Engineer: An arginine on a target helix, met by both antibody chains, marks this site on a RimJ/RimL family protein N-acetyltransferase from Micrococcales.

The target is: MTVTLVRLDLAGPDREALVALLSENAWPFHVDPRPTRRQAEEAVDAGAWGDEDHAAYWIDDDAHGRVGVVRLEDLTDPTPLFDLRVAEPFRGRGLGAEILTSLTRLVFETMPAVDRLEGQTREDNLPMLRTFRRAGWVKEAHYRRGWPVEGGEPLASVAYAILRQDWEDGTVTPVPWED

The starting antibody Fv is: VH: DVQLQESGPSLVKPSQTLSLTCSVTGDSLSSHFWSWIRKFPGNRLEYMGYVISSEYPRYNPSLKSRISITRDTSKNQYYLDLNSVTTEDTATYYCANDDLDYWGQGTLVTVSA VL: DIVLTQSPATLSVTPGNSVSLSCRASQSVTELFHWYQQKSHESPRLLIKYASERESGIPSRFRGRGRGTRFRLSINSVETEDFGMYFCQQDDTQILTFGGGTKLEIK

Structure prediction before any mutation:
Amino acid sequence: MTVTLVRLDLAGPDREALVALLSENAWPFHVDPRPTRRQAEEAVDAGAWGDEDHAAYWIDDDAHGRVGVVRLEDLTDPTPLFDLRVAEPFRGRGLGAEILTSLTRLVFETMPAVDRLEGQTREDNLPMLRTFRRAGWVKEAHYRRGWPVEGGEPLASVAYAILRQDWEDGTVTPVPWED
Amino acid sequence: DVQLQESGPSLVKPSQTLSLTCSVTGDSLSSHFWSWIRKFPGNRLEYMGYVISSEYPRYNPSLKSRISITRDTSKNQYYLDLNSVTTEDTATYYCANDDLDYWGQGTLVTVSA
Amino acid sequence: DIVLTQSPATLSVTPGNSVSLSCRASQSVTELFHWYQQKSHESPRLLIKYASERESGIPSRFRGRGRGTRFRLSINSVETEDFGMYFCQQDDTQILTFGGGTKLEIK
């Protein structure tokens, strides 16, 4: 594997490293696109990156070292969500599909109660839409005007998911959009 | 920069397996995802499939169970196996990365008795 | 399957003139849509990504546009080095597809 997911230890030096990552990058397709250092500290201390419902992992690449972080959310729900953050210098380098396939493996191999994994993005995040499809995820929802945009008209939020059975079988089960 | 080089036989007999190697050198950033594409006589391009380094292969349904794309990360090499070839599999074969902005030089494989 | 139909199949042009190449998709696609150039004895070369973004090193005379089912590649003031094959490609499906190509040749 050329990408490794390493569980964060927020009781150690990972807390400061995570706060730096969050506050020193812009996140144009996230709810809080420019968190301050204090906002990042508050979120981490509130358990948003590690508690019974959240787990976070460093994304370590053989060639580039630590390129970002991925967080699983709603771990007490049958369908966890993920939040992927690649640091600015490492964006646009084709890492997304590798990261998603590694995350899918991690979840399905270590969380036997999870039957599906979901992610959402803004409809105009074209690199992420491509990443979902390359990793075998299937579009399941289009939420019209569900994503507020500062200084513009709201855009749609789109949801993609992967099923455990499809991951095990190497298949892509289509969504029955018309019935 | 990333350099891709296809290698393998230029002539394969019908019913045999076509086996090609893609060797990757240079910047390893784009080595996480590898595609095989072929161009038939008459300039039609066909995307054959890909493998992601996390062992996730996906194949064009038109090739079904005839195709296998695998990797050896210790050699930085990616492989195409196409079983039970016919003269209709005569084409120039390319390997490429995810974005299709890096392509190998291509290798012509002729399937002929 | 998403079928891409390129037209014209062949386009003859005198250097210095401008041309437009068309690609039509059998169903609506996103702007995950790209254009490639292939000269004789060379590998395909990415020209335009995401419908309208020029790849690094591509001259400004190349311009992509379109959305939905209709996409175009324009070449303003064609140069002799521009002759060759041009392919469109959709990236909306897990297994992507290419158009049949347009040959750009000297008139």

Analyst: That is Arg134, beside Arg130 and Arg133. Binder residues carry HC or LC for heavy or light chain, unprefixed residues are the target's, and numbering is sequential along each chain. All structures and binding outcomes here are predictions, with no measurements behind them. Each design modifies the template, the best so far.

Engineer: HC Ser54 hydrogen-bonds to Glu98 and Thr101, and LC Leu32 rests against Leu126 and Arg130. Do HC S54E and LC L32F leave affinity intact?

Analyst: Predicted affinity actually increases, making this the template. HC Glu54 only grazes Met1, while LC Phe32 adds Leu129 and Arg133 to its contacts. The ring plausibly covers more helix, though either substitution could be responsible.

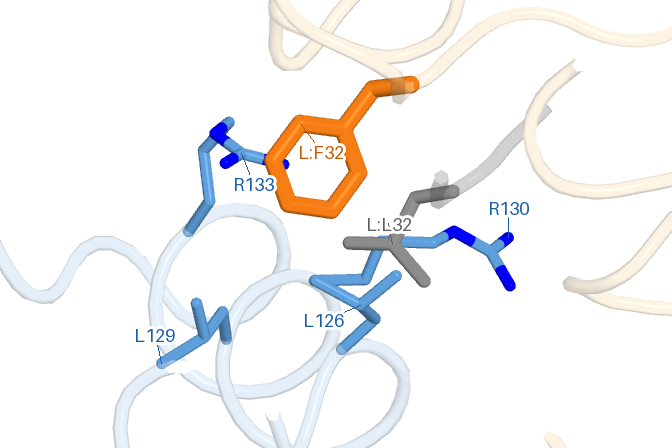
LC L32F beside Leu126, Leu129, Arg130 and Arg133, with the old side chain gray, the new orange and the target blue. Each close-up shows one of several predicted models, with close polar atoms joined by dashes; a bond that most other predictions lack is treated as absent in the text.

Engineer: HC Ser30 touches Thr2 and bonds to Asp61, HC Tyr56 bonds to the Ala135 and Gly136 backbone, and LC Tyr50 touches Leu126. How do HC S30H, HC Y56F and LC Y50F rate?

Analyst: Negative, by prediction. Both phenylalanines pack against the target, but HC His30 merely brushes Arg93. Lost hydrogen bonds may outweigh the packing.

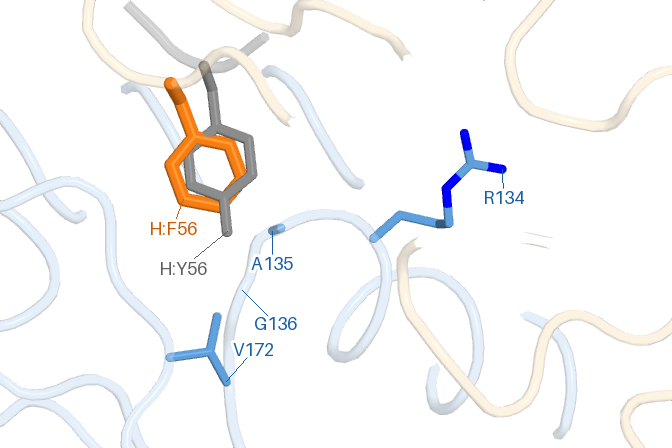
HC Y56F beside Ala135 and Gly136.

Engineer: LC Asp92 salt-bridges Arg133, and LC Gln94 bonds to the Arg133 and Arg134 backbone. Are LC D92Q and LC Q94F harmful or helpful?

Analyst: Very harmful in the model, which finds no reliable placement for the binder. Removing a charge and a hydrogen-bonding amide probably unseats this loop.

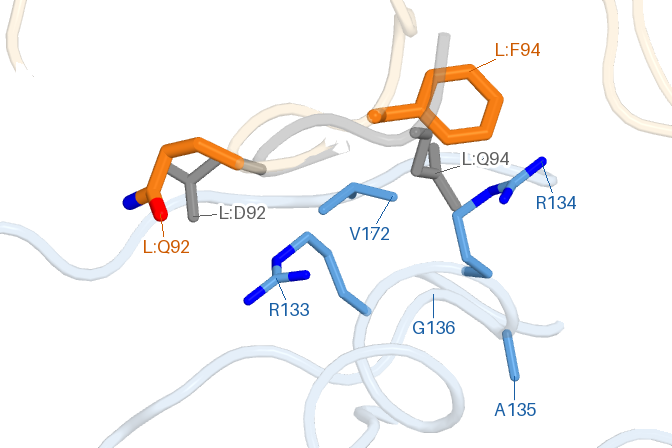
LC D92Q and LC Q94F, overlaid on the template's pose, beside Arg133 and Arg134.

Engineer: HC Ser31 shares a backbone hydrogen bond with Gly94, and LC Tyr50 touches Leu126. Does affinity survive HC S31E and LC Y50E?

Analyst: No, predicted affinity drops. LC Glu50 gains a salt bridge to Arg130, but HC Glu31 makes little contact and HC Ser30 loses Thr2 and Asp61. The bridge apparently cannot repay those losses.

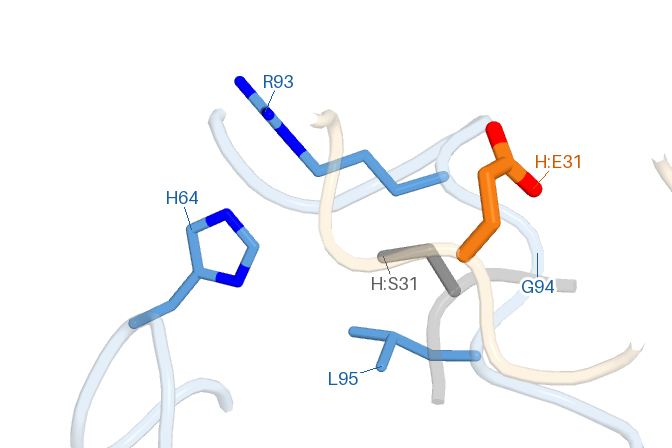
HC S31E beside Arg93 and Gly94.

Engineer: HC Ser53 grazes Thr101, HC Tyr56 bonds to Ala135 and Gly136, and LC Ile95 has no lasting contact. Rate HC S53N, HC Y56F and LC I95P.

Analyst: Most likely negative, as computed. HC Asn53 bonds to Thr101 and HC Phe56 leans on it, but LC Asp91 and LC Gln94 lose hydrogen bonds to Arg133. Proline may distort their loop.

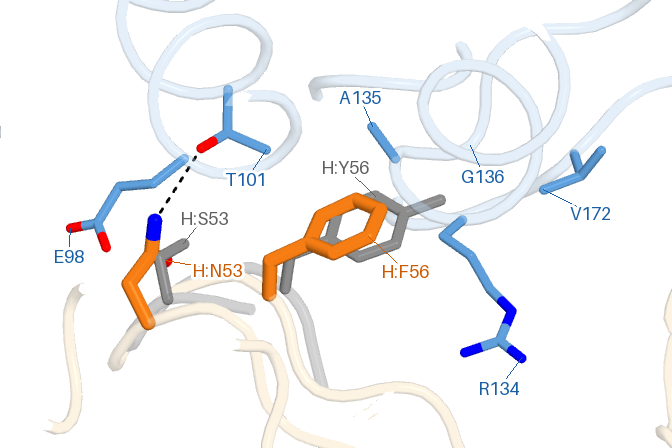
HC Y56F and HC S53N beside Thr101 and Ala135.

Engineer: HC His32 skims Arg93 and Gly94, while LC Gln94 bonds to Arg133 and Arg134. Do HC H32Y and LC Q94T harm or help?

Analyst: They harm the modelled complex. HC Tyr32 packs more closely, but LC Thr94 keeps only its own backbone's bond to Arg134. Threonine may be too short to replace glutamine.

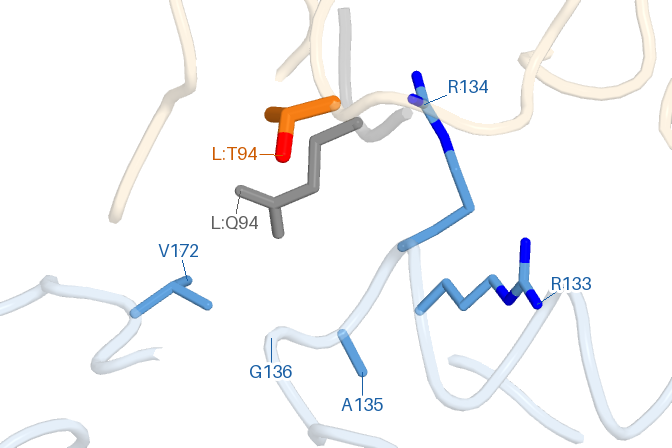
LC Q94T beside Arg133 and Arg134.

Engineer: HC His32 hardly reaches Arg93 and Gly94, and HC Ser53 hardly reaches Thr101. Do HC H32F and HC S53N leave affinity intact?

Analyst: Predicted affinity rises, and this becomes the template. HC Phe32 lies against Arg93 and HC Asn53 bonds to Thr101. Two loose contacts seem to firm up at no cost elsewhere.

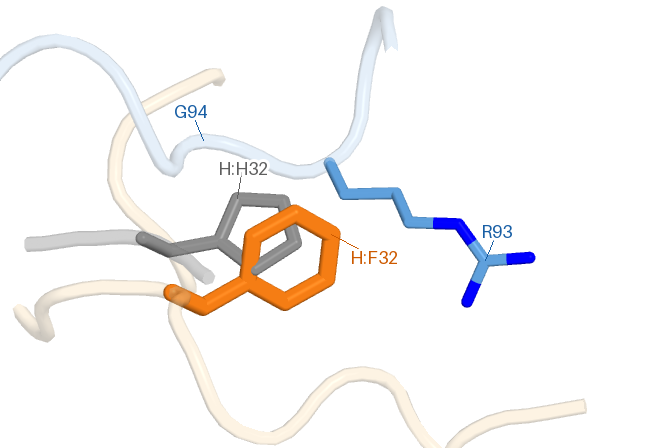
HC H32F beside Arg93 and Gly94.

Engineer: HC Ser31 now touches Leu95, LC Phe32 covers Leu126, Leu129 and Arg133, and LC Asp91 salt-bridges Arg130. Rate HC S31L, LC F32I and LC D91R.

Analyst: Strongly negative by prediction, with no dependable bound arrangement. Placing arginine among the target's arginines suggests repulsion, though the other substitutions may contribute.

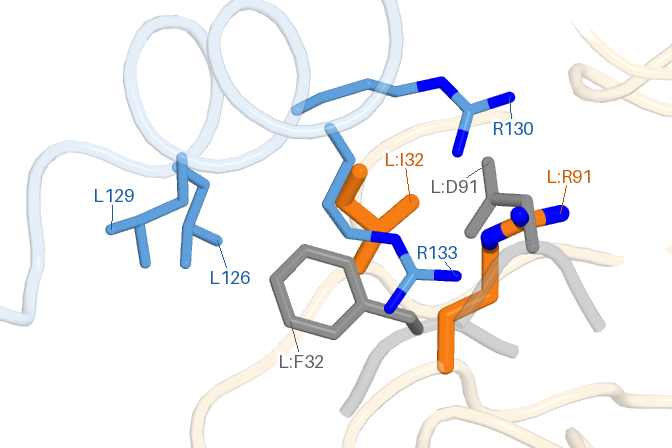
LC F32I and LC D91R beside Leu126, Arg130 and Arg133.

Engineer: HC Trp34 has no stable contact, while HC Tyr56 touches Ala135 and bonds to Gly136. Are HC W34Y and HC Y56V harmful or helpful?

Analyst: Harmful, as modelled. Neither new residue holds the target, and the HC Asn53 hydrogen bond and LC Asp92 salt bridge disappear. Valine probably lacks reach, and replacing tryptophan may disturb the fold.

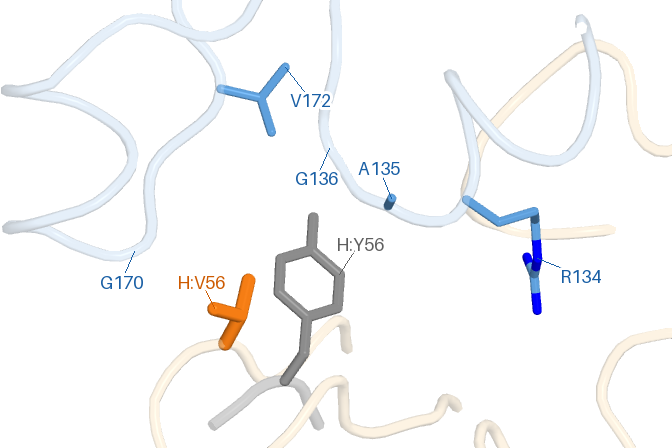
HC Y56V beside Ala135 and Gly136.

Engineer: LC Glu31 touches Leu126, and LC Asp92 salt-bridges Arg133. Do LC E31I and LC D92E preserve affinity?

Analyst: No, computed affinity falls. LC Ile31 still touches Leu126, but LC Glu92 keeps only a backbone bond to Arg133. The bridge seems to depend on length as well as charge.

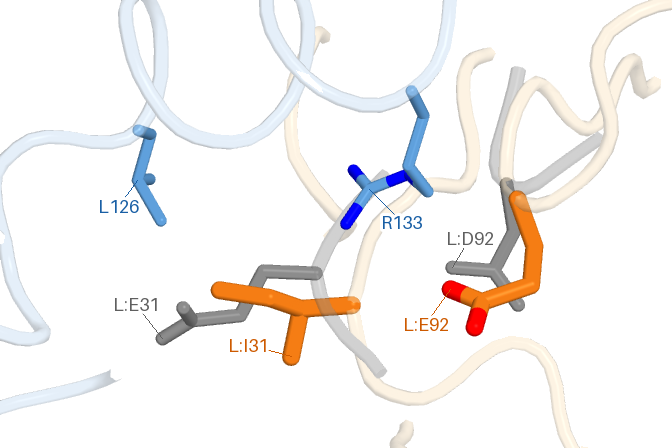
LC D92E and LC E31I beside Leu126 and Arg133.

Engineer: LC Tyr50 meets Leu126, while LC Asp91 salt-bridges Arg130 and bonds to Arg133. How do LC Y50F and LC D91L rate?

Analyst: Negative, the prediction says. Both keep their packing, but LC Leu91 makes neither polar contact. The missing charge is the likeliest cause.

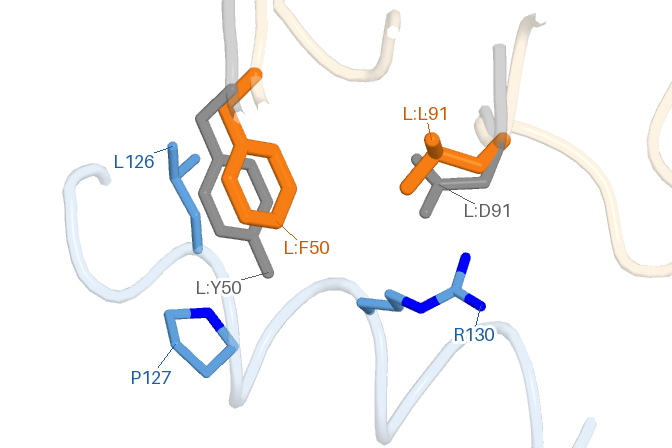
LC D91L and LC Y50F beside Leu126 and Arg130.

Engineer: HC Ser31 rests on Leu95, and HC Phe32 on Arg93. Do HC S31G and HC F32R harm or help?

Analyst: The predicted harm is large, despite new hydrogen bonds to Arg93, Gly94, Leu95 and Glu98. LC Gln94 loses its bond to Arg134, but the contacts explain little. Glycine's flexibility or a positive charge near Arg93 might be costly.

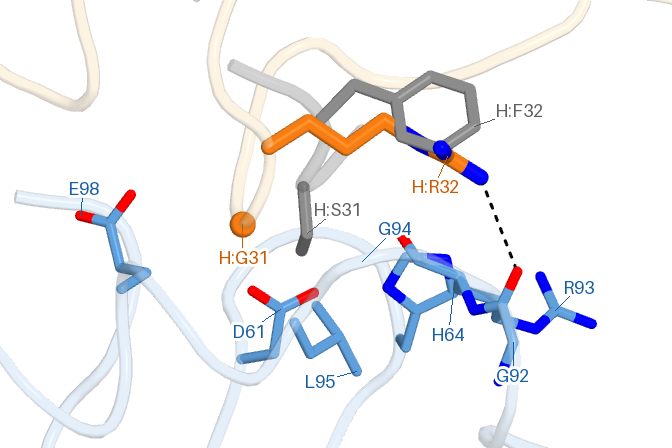
HC S31G and HC F32R beside Arg93, Gly94 and Leu95.

Engineer: LC Phe32 covers Leu126, Leu129 and Arg133, and LC Gln94 bonds to Arg133 and Arg134. Do LC F32E and LC Q94N leave affinity intact?

Analyst: No, predicted affinity drops sharply. LC Glu32 salt-bridges Arg130 and Arg133, while LC Asn94 only brushes Arg133 and Val172. Extra charge pairs apparently cannot replace the ring's packing and glutamine's reach together.

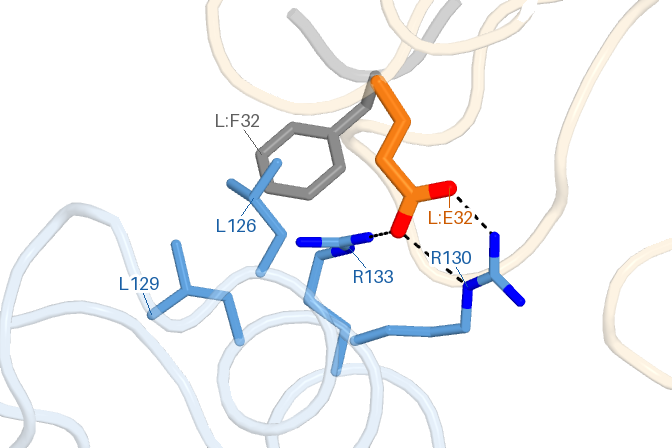
LC F32E beside Leu126, Leu129, Arg130 and Arg133.

Engineer: HC Phe33 touches Ala97 and Arg134, HC Tyr56 holds Ala135 and Gly136, and HC Asp99 salt-bridges Arg130. Rate HC F33P, HC Y56F and HC D99P.

Analyst: Positive by prediction, so this becomes the template. HC Pro33 keeps Ala97, HC Phe56 lies against Thr101 and Ala135, and HC Pro99 gives up the bridge. LC Thr93 gains a backbone bond to Arg134. Contacts alone don't explain the gain; the prolines may stiffen their loops favorably.

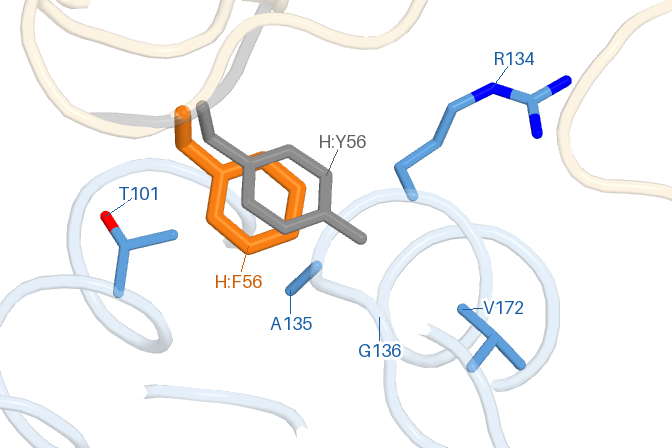
HC Y56F beside Thr101 and Ala135.

Engineer: HC Ser30 contacts Thr2 and Asp61, HC Phe56 covers Thr101 and Ala135, and LC Asp92 salt-bridges Arg133. Are HC S30T, HC F56L and LC D92F harmful or helpful?

Analyst: Harmful, as computed. HC Thr30 adds Val3 and Glu98, and HC Leu56 keeps both neighbors, but LC Phe92 cannot form the bridge. That loss probably outweighs the added packing.

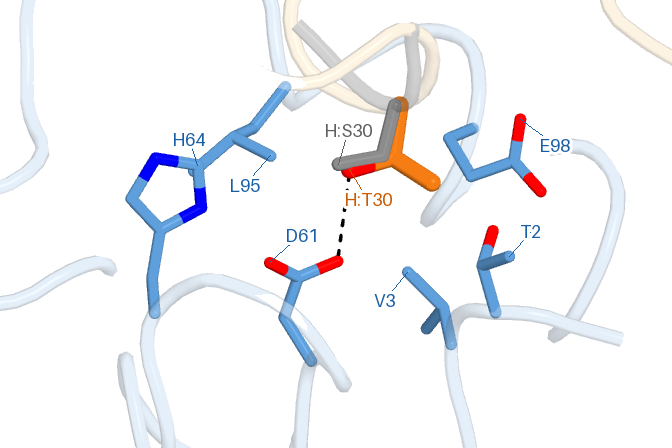
HC S30T beside Thr2, Val3, Asp61 and Glu98.

Engineer: HC Ser31 now bonds to His64, and HC Phe32 covers Arg93 and Gly94. Does affinity hold with HC S31D and HC F32L?

Analyst: No, predicted affinity falls steeply. HC Asp31 keeps the bond but sits near Asp61, and HC Leu32 loses Arg93. Repulsion and reduced packing may both matter.

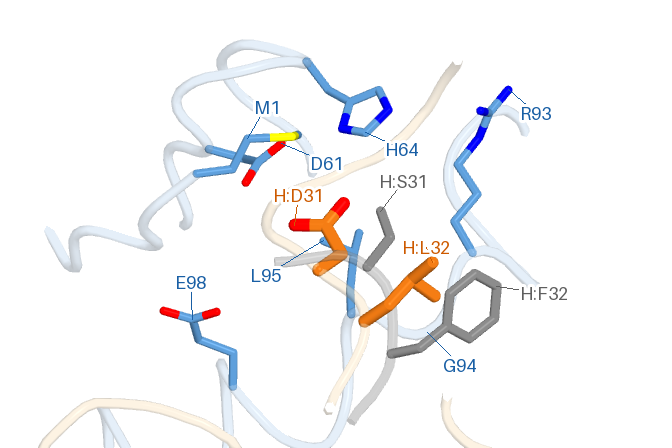
HC S31D and HC F32L beside Asp61, His64 and Arg93.

Engineer: HC Ser28 grazes Ala63 and His64, HC Ser31 bonds to His64, and HC Tyr50 lies against Arg134, bonding to its backbone. Rate HC S28L, HC S31Q and HC Y50W.

Analyst: Strongly negative in the model. HC Leu28 adds little, HC Gln31 shifts to Arg93 and Leu95, and HC Trp50 packs without the hydrogen bond. HC Asp27 and HC Ser30 also lose bonds, suggesting that bulk disrupts a polar network.

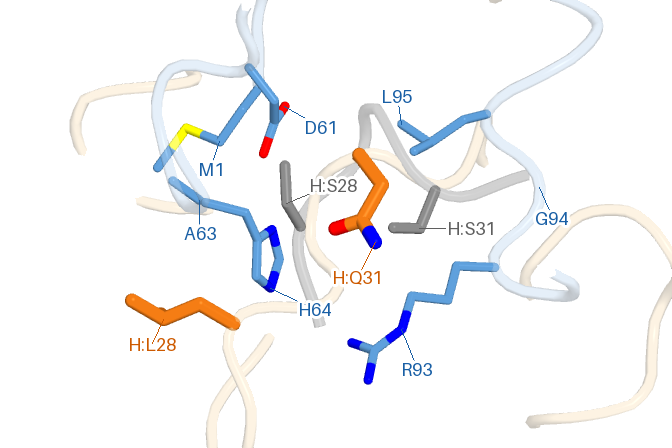
HC S31Q and HC S28L beside His64, Arg93 and Leu95.

Engineer: Which design is best overall?

Analyst: The one carrying LC L32F with HC H32F, F33P, S53N, S54E, Y56F and D99P. It is predicted to be far better than the start, with a confidently modelled interface.

Its sequence is: VH: DVQLQESGPSLVKPSQTLSLTCSVTGDSLSSFPWSWIRKFPGNRLEYMGYVINEEFPRYNPSLKSRISITRDTSKNQYYLDLNSVTTEDTATYYCANDPLDYWGQGTLVTVSA VL: DIVLTQSPATLSVTPGNSVSLSCRASQSVTEFFHWYQQKSHESPRLLIKYASERESGIPSRFRGRGRGTRFRLSINSVETEDFGMYFCQQDDTQILTFGGGTKLEIK

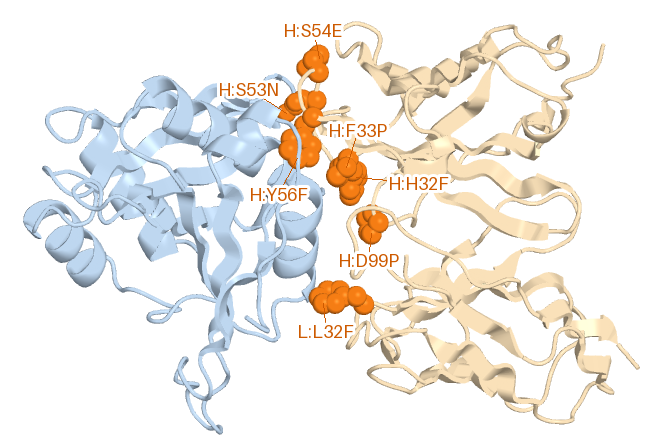
The final complex, with the target pale blue, the binder pale orange and side chains that differ from the start as orange spheres.

Engineer: What does this target want from a binder?

Analyst: The predictions favor well-placed aspartates facing its arginines: HC Asp98 for Arg130 and Arg134, LC Asp91 for Arg130, and LC Asp92 for Arg133. HC Tyr50 and LC Gln94 supply hydrogen bonds to the backbone there. Around them, the favored combination has rings at LC Phe32, HC Phe32 and HC Phe56, an amide at HC Asn53 for Thr101, and small polar HC Ser30 and HC Ser31 beside Asp61 and His64.

The predictions discourage like charges near Asp61 or Arg130, replacing those light-chain aspartates, shortening LC Gln94, and trading aromatic packing for extra salt bridges. Because every design combines substitutions, each single-position preference remains an inference.